# Minibinder interface with a Brevundimonas LprI-like protein

The target is a lysozyme inhibitor LprI-like N-terminal domain-containing protein from Brevundimonas, possibly represented by a single domain.

Target sequence: MIALFAATALSFAQADPEIQAQMTPVYLQCMAAAGRVPERRLACMTAETERQDHRLNVVYRRMRTAASPEDRIELRDMERAWIQMRDSYCAADRARAGAGSRAAVAFADCYLAETIERRVWLEHRGN

Starting minibinder sequence: MSYLSEKFRKKRFAKRIKSMAEIYQKLLSSGDVEEAEEYYEKHSGNPAKNYSAEFGIPRKKAIKLIKKKFSKPLGWLDKEKLEEVYKK

Predicted structure:
Amino acid sequence: MIALFAATALSFAQADPEIQAQMTPVYLQCMAAAGRVPERRLACMTAETERQDHRLNVVYRRMRTAASPEDRIELRDMERAWIQMRDSYCAADRARAGAGSRAAVAFADCYLAETIERRVWLEHRGN
Amino acid sequence: MSYLSEKFRKKRFAKRIKSMAEIYQKLLSSGDVEEAEEYYEKHSGNPAKNYSAEFGIPRKKAIKLIKKKFSKPLGWLDKEKLEEVYKK
Repeated sequence: MIALFAATALSFAQADPEIQAQMTPVYLQCMAAAGRVPERRLACMTAETERQDHRLNVVYRRMRTAASPEDRIELRDMERAWIQMRDSYCAADRARAGAGSRAAVAFADCYLAETIERRVWLEHRGN
Repeated sequence: MSYLSEKFRKKRFAKRIKSMAEIYQKLLSSGDVEEAEEYYEKHSGNPAKNYSAEFGIPRKKAIKLIKKKFSKPLGWLDKEKLEEVYKK
């Protein structure tokens, strides 16, 4: 009998604090201006993903340039596996959210968080 | 400079596996066993590769961990039905 309406409230639970700390001021301002309008939030997320993906590609290419031929192959295989897991996981998040703008936002939020985590991990894994 | 702790990354990895496992277990609970097995085959291998590479454990151990998480009951899902499927 207890209806677990928390799913809707929990769907907007704050991003993990460590991920949120990695977001740019531009993104934070964009989201504040977007309020609760899904299409505007989606645009903010897409733009931030492009910024974070750019940084990710910079660090990835630097790692490839520095790597031996054997390590280059392993690095490529590892990154491909990450991309496929990201896509599988974020597709699962989209499916749980249903359809329409809620599903699009769920996917974009997942995709952005995954991109940030991967970028940070690559930037600092040798430290 | 900021970085992400291993504890945090493991917690997020568990969340990823839980999300995919929920789809797998929904397919099993609806009787779509062949589709559930196809979903598992398609979506469990890359998480095992990532877990192994990111956390430095042997690939076989990562595969075993992922299989266990996919088979673990989520909430009130029927554990016995899941075990029945895996015996085959």

All structures and binding changes here are computed predictions, and none has been checked by experiment.

## Contacts around the target's Glu18, Met78 and Trp121

Candidate 1 applies F8Y + I23L + E54R to the starting design, the initial baseline. The binder's Phe8 lies against target Asp16, Glu18 and Ile19, its Ile23 against Ala92, and its Glu54 against Trp121, near the like-charged Glu117. Predicted affinity decreases sharply. No reliable complex is modelled, so the responsible replacement cannot be identified, and the baseline stays.

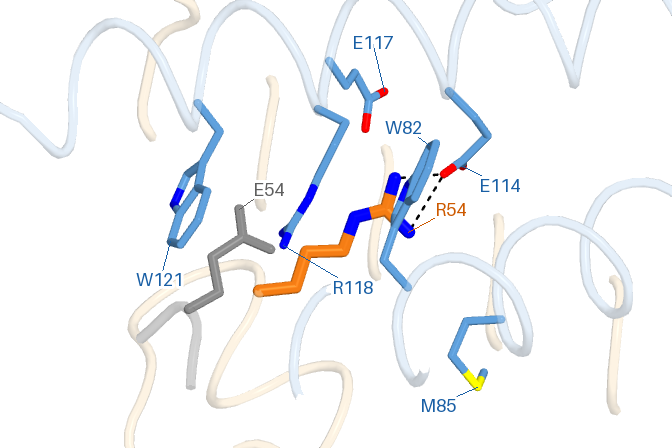
E54R is shown near target Glu117, Arg118 and Trp121, with the old side chain gray, the new one orange and target residues blue. These views use one predicted model apiece and draw its polar contacts as dashes; the discussion ignores those that don't recur across predictions.

Candidate 2 is A53E, in binder helix 2, where the alanine touches target Met78. The replacement is computed to be favorable and enters the baseline. Glu53 keeps that contact and forms salt bridges with target Arg118 and Arg125. The likely benefit is a negative charge that reaches basic side chains alanine cannot pair with.

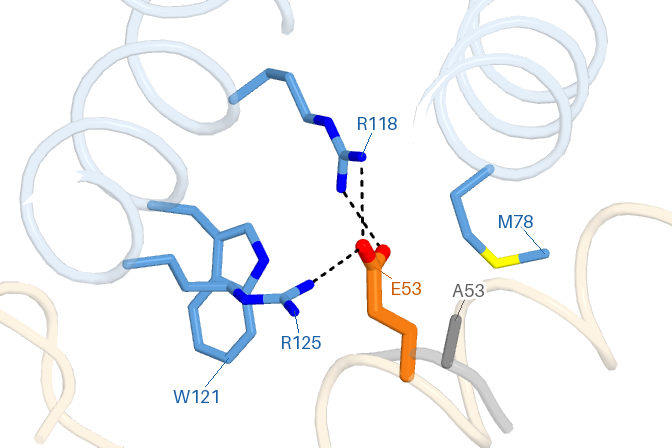
A53E is shown with target Met78, Arg118, Trp121 and Arg125.

Candidate 3 combines F8T + P47I + E54V. Binder Phe8 covers the target's Asp16, Glu18 and Ile19, Pro47 meets its Met85, and Glu54 sits by its Trp121 and Glu117. The set is predicted to strengthen binding, and all three are carried forward. Thr8 hydrogen-bonds to Glu18, Ile47 stays against Met85, and Val54 just grazes Trp121. A hydroxyl suited to an acidic neighbor and relief of repulsion from Glu117 may both help, but their contributions are not separated.

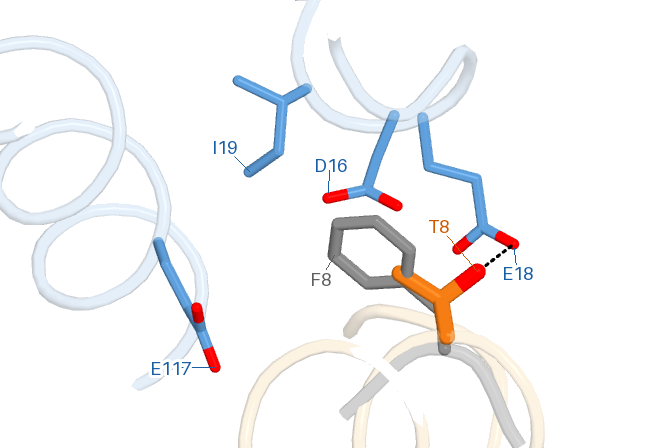
F8T is shown with target Asp16, Glu18, Ile19 and Glu117.

## The target's acidic patch and Met85 surface

Candidate 4 makes R12Y + R16H + E22Q in binder helix 1. Arg12 forms salt bridges with target Asp16, Glu114 and Glu117. Arg16 shares those glutamates and lies along the target's Met85 and Tyr89, while binder Glu22 pairs with target Arg96. The combination is computed to be strongly unfavorable and is dropped. There is no dependable pose to inspect, but removing both positive charges plausibly leaves the acidic patch without enough compensation.

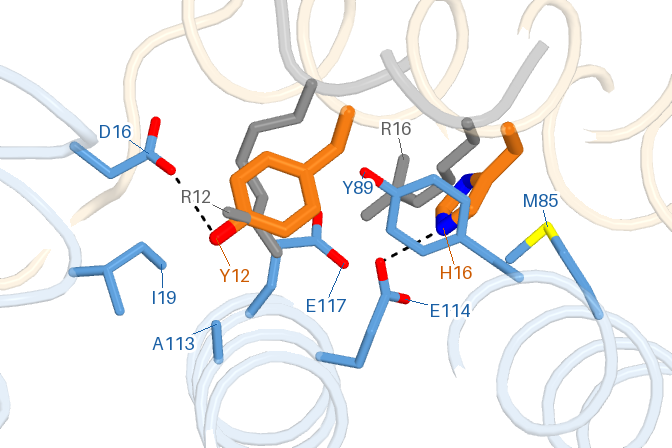
R12Y and R16H are shown with target Asp16, Met85, Tyr89, Glu114 and Glu117.

Candidate 5 is R16Y + E22G + N50D. Binder Arg16 pairs with target Glu114 and Glu117, Glu22 pairs with Arg96, and Asn50 rests against Met85. Predicted affinity decreases greatly, leaving the baseline as it is. The complex cannot be modelled with confidence. Each replacement has a possible cost: tyrosine lacks arginine's charge, glycine destabilizes helices, and aspartate puts a charge beside a nonpolar side chain.

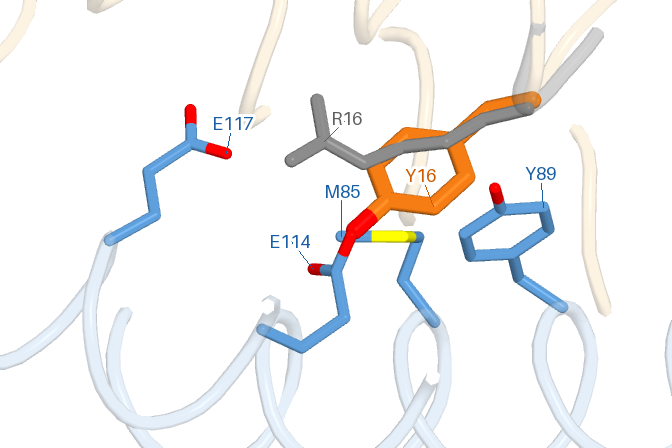
R16Y, overlaid on the earlier design's pose, is shown with target Met85, Tyr89, Glu114 and Glu117.

Candidate 6 is K18L, at a binder helix 1 lysine with no lasting target contact. Predicted affinity is essentially unchanged, and the replacement is not kept. Leucine also stays clear of the target, which probably explains the indifference.

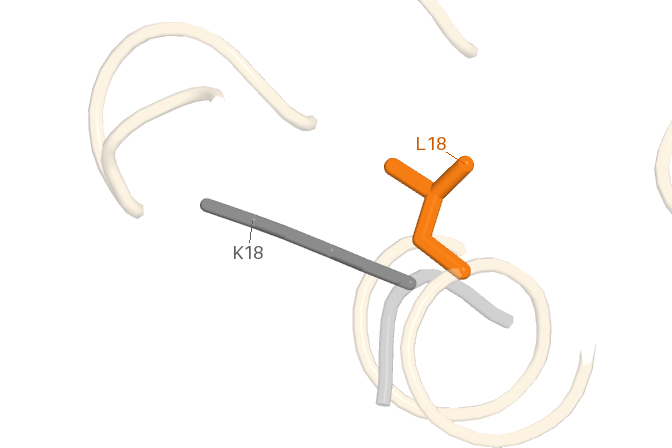
K18L is shown, with no target residue near enough to draw.

Candidate 7 brings together R9K + H43N + N50V. Binder Arg9 has no stable target contact in the baseline, His43 touches and hydrogen-bonds to target Ser88, and Asn50 touches Met85. Predicted affinity increases, and this becomes the baseline. Lys9 remains out of contact, Asn43 keeps the hydrogen bond, and Val50 nestles against the target's Ala81, Trp82 and Met85. Matching that hydrophobic surface with a nonpolar side chain is a plausible explanation, although N50V is not tested alone.

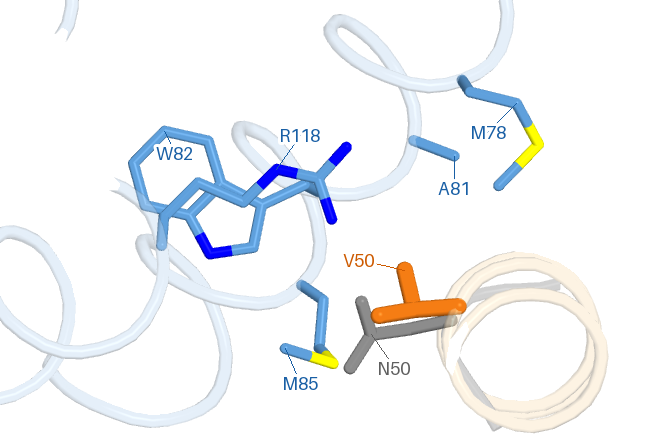
N50V is shown with target Met78, Ala81, Trp82 and Met85.

Candidate 8 is R16H + I23M + N43L. Binder Arg16 bridges to target Glu114 and Glu117, Ile23 contacts Ala92, and Asn43 hydrogen-bonds to Ser88. The combination is computed to be neutral and is not adopted. His16 stays against the target's Met85 and Tyr89 and hydrogen-bonds to Glu114, Met23 still meets Ala92, and Leu43 lies against Met85 and Ser88. Arg16's salt bridges can therefore be spared in this setting, perhaps because Arg12 remains and the new contacts compensate.

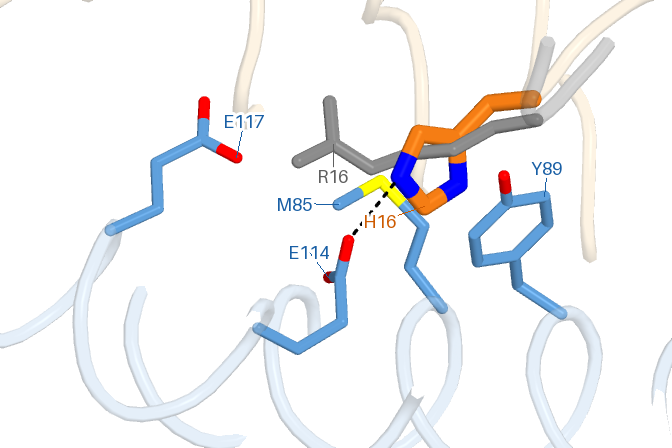
R16H is shown with target Met85, Tyr89, Glu114 and Glu117.

## Polar contacts along binder helices 1 and 2

Candidate 9, T8F + L28V + E53A, restores two starting residues. Binder Thr8 hydrogen-bonds to target Glu18, Leu28 has no persistent contact, and Glu53 touches Met78 and Trp121 while pairing with Arg118. Predicted affinity is about level, so the baseline stands. Phe8 spreads over the target's Asp16, Glu18, Ile19 and Glu117, Val28 remains uninvolved, and Ala53 retains only Met78. The broader aromatic contact may offset the lost polar bonds, but the contacts do not settle why reversing A53E shows no net cost.

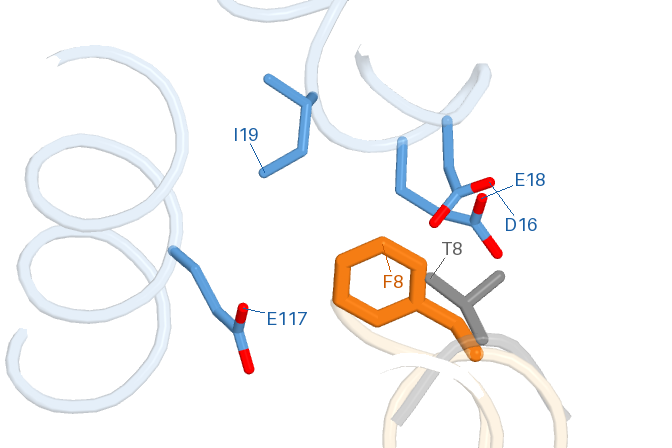
T8F is shown with target Asp16, Glu18, Ile19 and Glu117.

Candidate 10 makes T8S + R16S + R59T. Binder Thr8 contacts target Asp16 and Glu18, Arg16 spans Met85, Tyr89, Glu114 and Glu117, and Arg59 in helix 3 forms a salt bridge with Glu74. These replacements are predicted to weaken binding substantially and are discarded. Ser8 hardly reaches Glu18, Ser16 retains only Tyr89, and Thr59 has no regular partner. Binder Lys11 and Arg12 also lose their salt bridges to target Asp16. The shorter side chains probably give up too much charge pairing and surface contact together.

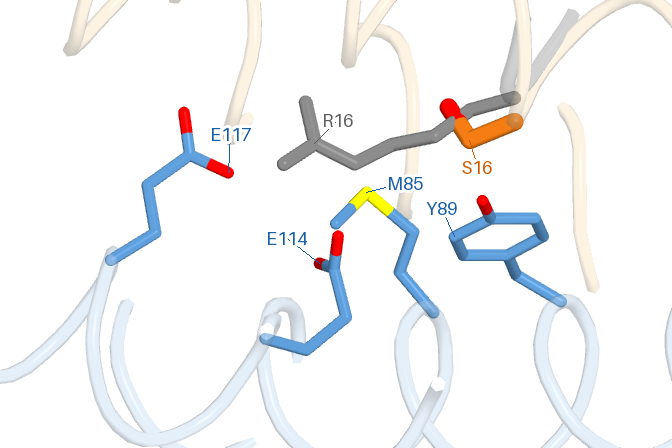
R16S is shown with target Met85, Tyr89, Glu114 and Glu117.

Candidate 11 is E22R + N46W + K49L. Binder Glu22 pairs with target Arg96, Asn46 hydrogen-bonds to Gln84, and Lys49 lies along Met78 and Ala81. Predicted affinity holds roughly steady, and none is retained. Arg22 only brushes Arg96, Trp46 rests on Gln84 and Met85, and Leu49 meets the same residues as lysine did. Leucine seems to stand in for lysine's hydrocarbon stem, while the tryptophan surface may make up for the lost hydrogen bond.

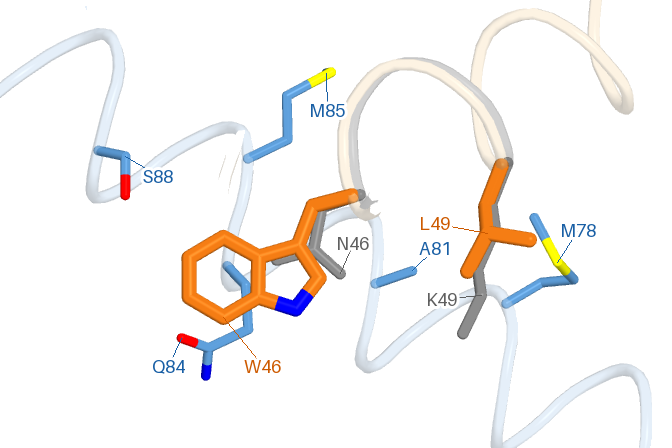
N46W and K49L are shown with target Met78, Ala81, Gln84 and Met85.

Candidate 12 combines R12S + K15A + R16Q. Both binder arginines pair with target Glu114 and Glu117, Arg12 also pairs with Asp16, and Lys15 skims Tyr89. The result is computed to be highly unfavorable, and the baseline is kept. No trustworthy binding geometry emerges. As with candidate 4, stripping positive charge from the helix facing the acidic patch is the likely cause.

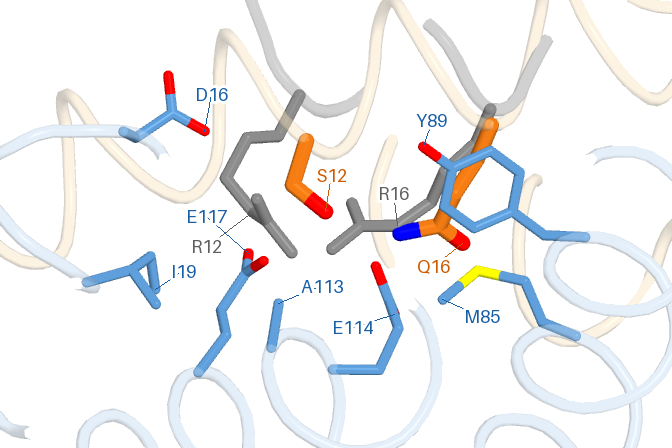
R12S and R16Q, overlaid on the earlier design's pose, are shown with target Asp16, Tyr89, Glu114 and Glu117.

## The target's arginines and the binder's N-terminal loop

Candidate 13 is E22K alone, reversing the binder charge that pairs with target Arg96. The replacement is computed to be neutral and is not carried forward. Lys22 makes no sustained target contact. The salt bridge apparently contributes little, possibly because it lies exposed to water, so its loss is an unlikely sole cause of the results for candidates 4 and 5.

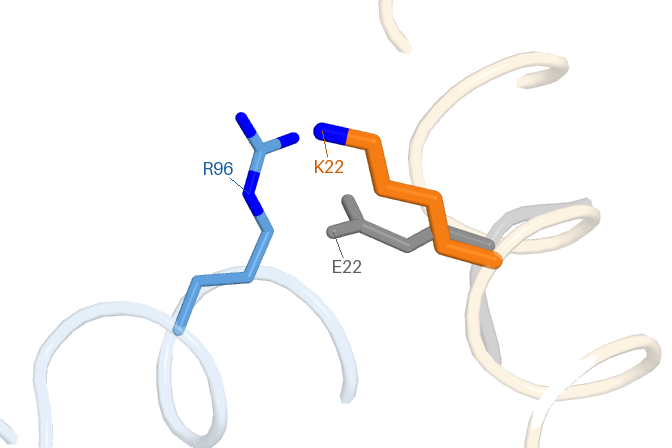
E22K is shown with target Arg96.

Candidate 14 is S19V + E22K + K49R. Binder Ser19 touches target Tyr89, Glu22 pairs with Arg96, and Lys49 contacts Met78 and Ala81. No appreciable change in affinity is predicted, and the baseline remains. Val19 reaches target Ala92 as well as Tyr89, Lys22 again lacks a partner, and Arg49 preserves lysine's contacts. The added nonpolar contact seems too modest to matter.

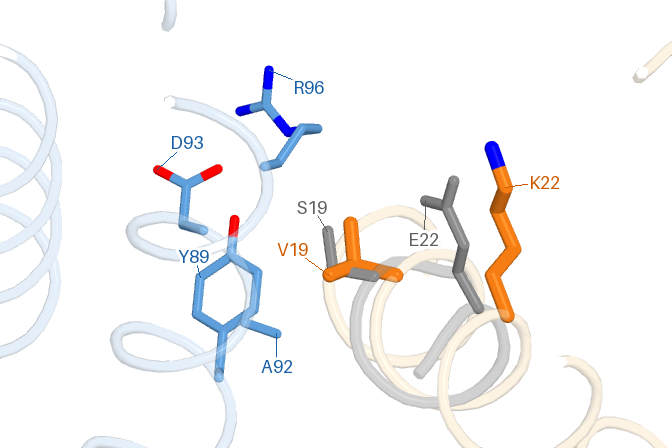
S19V and E22K are shown with target Tyr89, Ala92, Asp93 and Arg96.

Candidate 15 makes L4V + I23V + E53K. Leu4 in the binder's N-terminal loop lies against target Glu18, Ile19 and Glu117, Ile23 meets Ala92, and Glu53 pairs with Arg118. Predicted affinity decreases steeply, and the candidate is set aside. Its pose is too uncertain to interpret. Since alanine is tolerated at binder position 53 in candidate 9, repulsion between lysine and Arg118 is a likelier cause than the missing salt bridge alone. The shorter valines may also leave gaps.

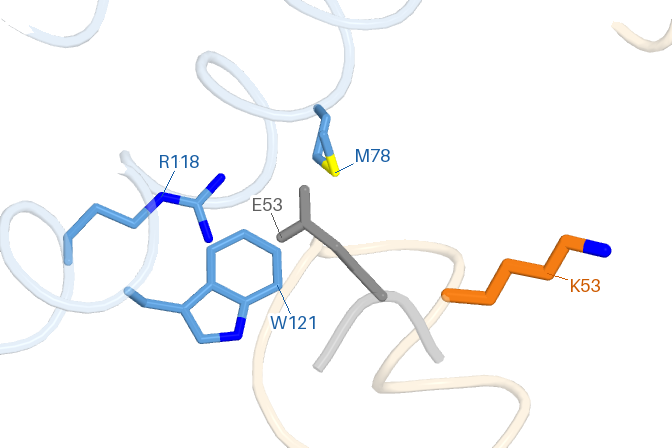
E53K is shown with target Met78, Arg118 and Trp121.

Candidate 16 is S2V, at a binder loop serine in marginal contact with target Val120. Predicted affinity stays much the same, and serine is kept. Val2 hydrogen-bonds to target His124 through the backbone, an interaction that probably owes little to the side chain.

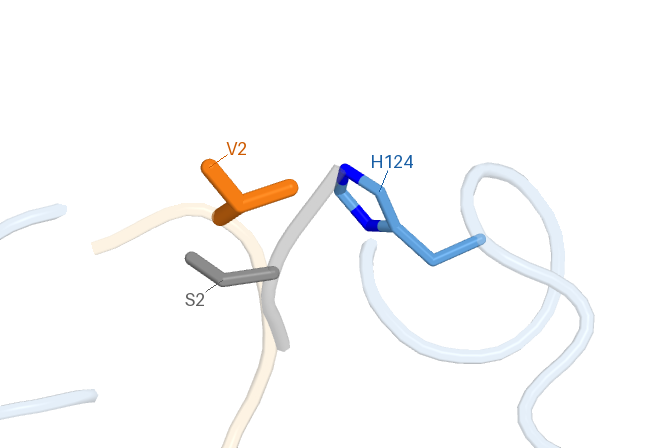
S2V is shown with target His124.

## The interface as a whole

The best design overall is candidate 7, which carries F8T + R9K + H43N + P47I + N50V + A53E + E54V. Its interface is modelled confidently, and its predicted affinity is far higher than that of the starting design.

Final minibinder sequence: MSYLSEKTKKKRFAKRIKSMAEIYQKLLSSGDVEEAEEYYEKNSGNIAKVYSEVFGIPRKKAIKLIKKKFSKPLGWLDKEKLEEVYKK

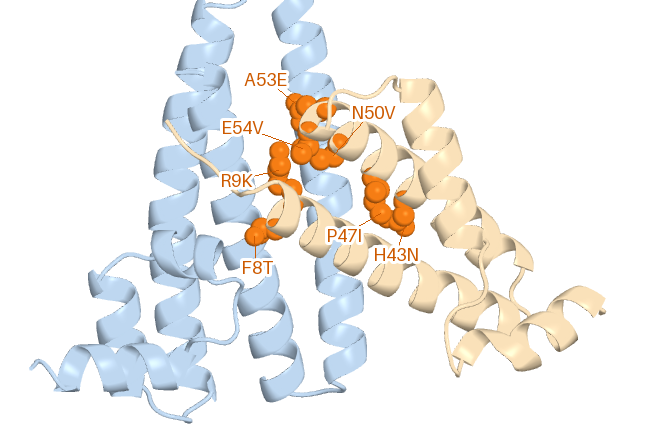
The final complex is shown with the target pale blue, the binder pale orange and side chains that differ from the start as orange spheres.

The predictions favor positive charge facing target Asp16, Glu114 and Glu117, supplied by binder Arg12 and Arg16. Histidine is tolerated at 16 in one combination that keeps Arg12, but both candidates lacking the two arginines fare far worse. Nearby, binder Leu4 provides nonpolar contact, and position 8 accepts threonine or phenylalanine.

Against the target's Ala81, Trp82 and Met85, the predictions favor nonpolar residues such as binder Ile47 and Val50, with uncharged Val54 beside Trp121, though these gains come only in combinations. Binder Met20 and Ile23 extend the contact across target Ser88, Tyr89 and Ala92. Glutamate at binder position 53, facing target Arg118, gives the only gain traced to a single replacement. Binder positions 2, 18 and 22 appear permissive.

On the evidence of combined replacements, the predictions argue against a positive charge at binder position 53 or 54, an acid at 50, and shortening several interface side chains at once.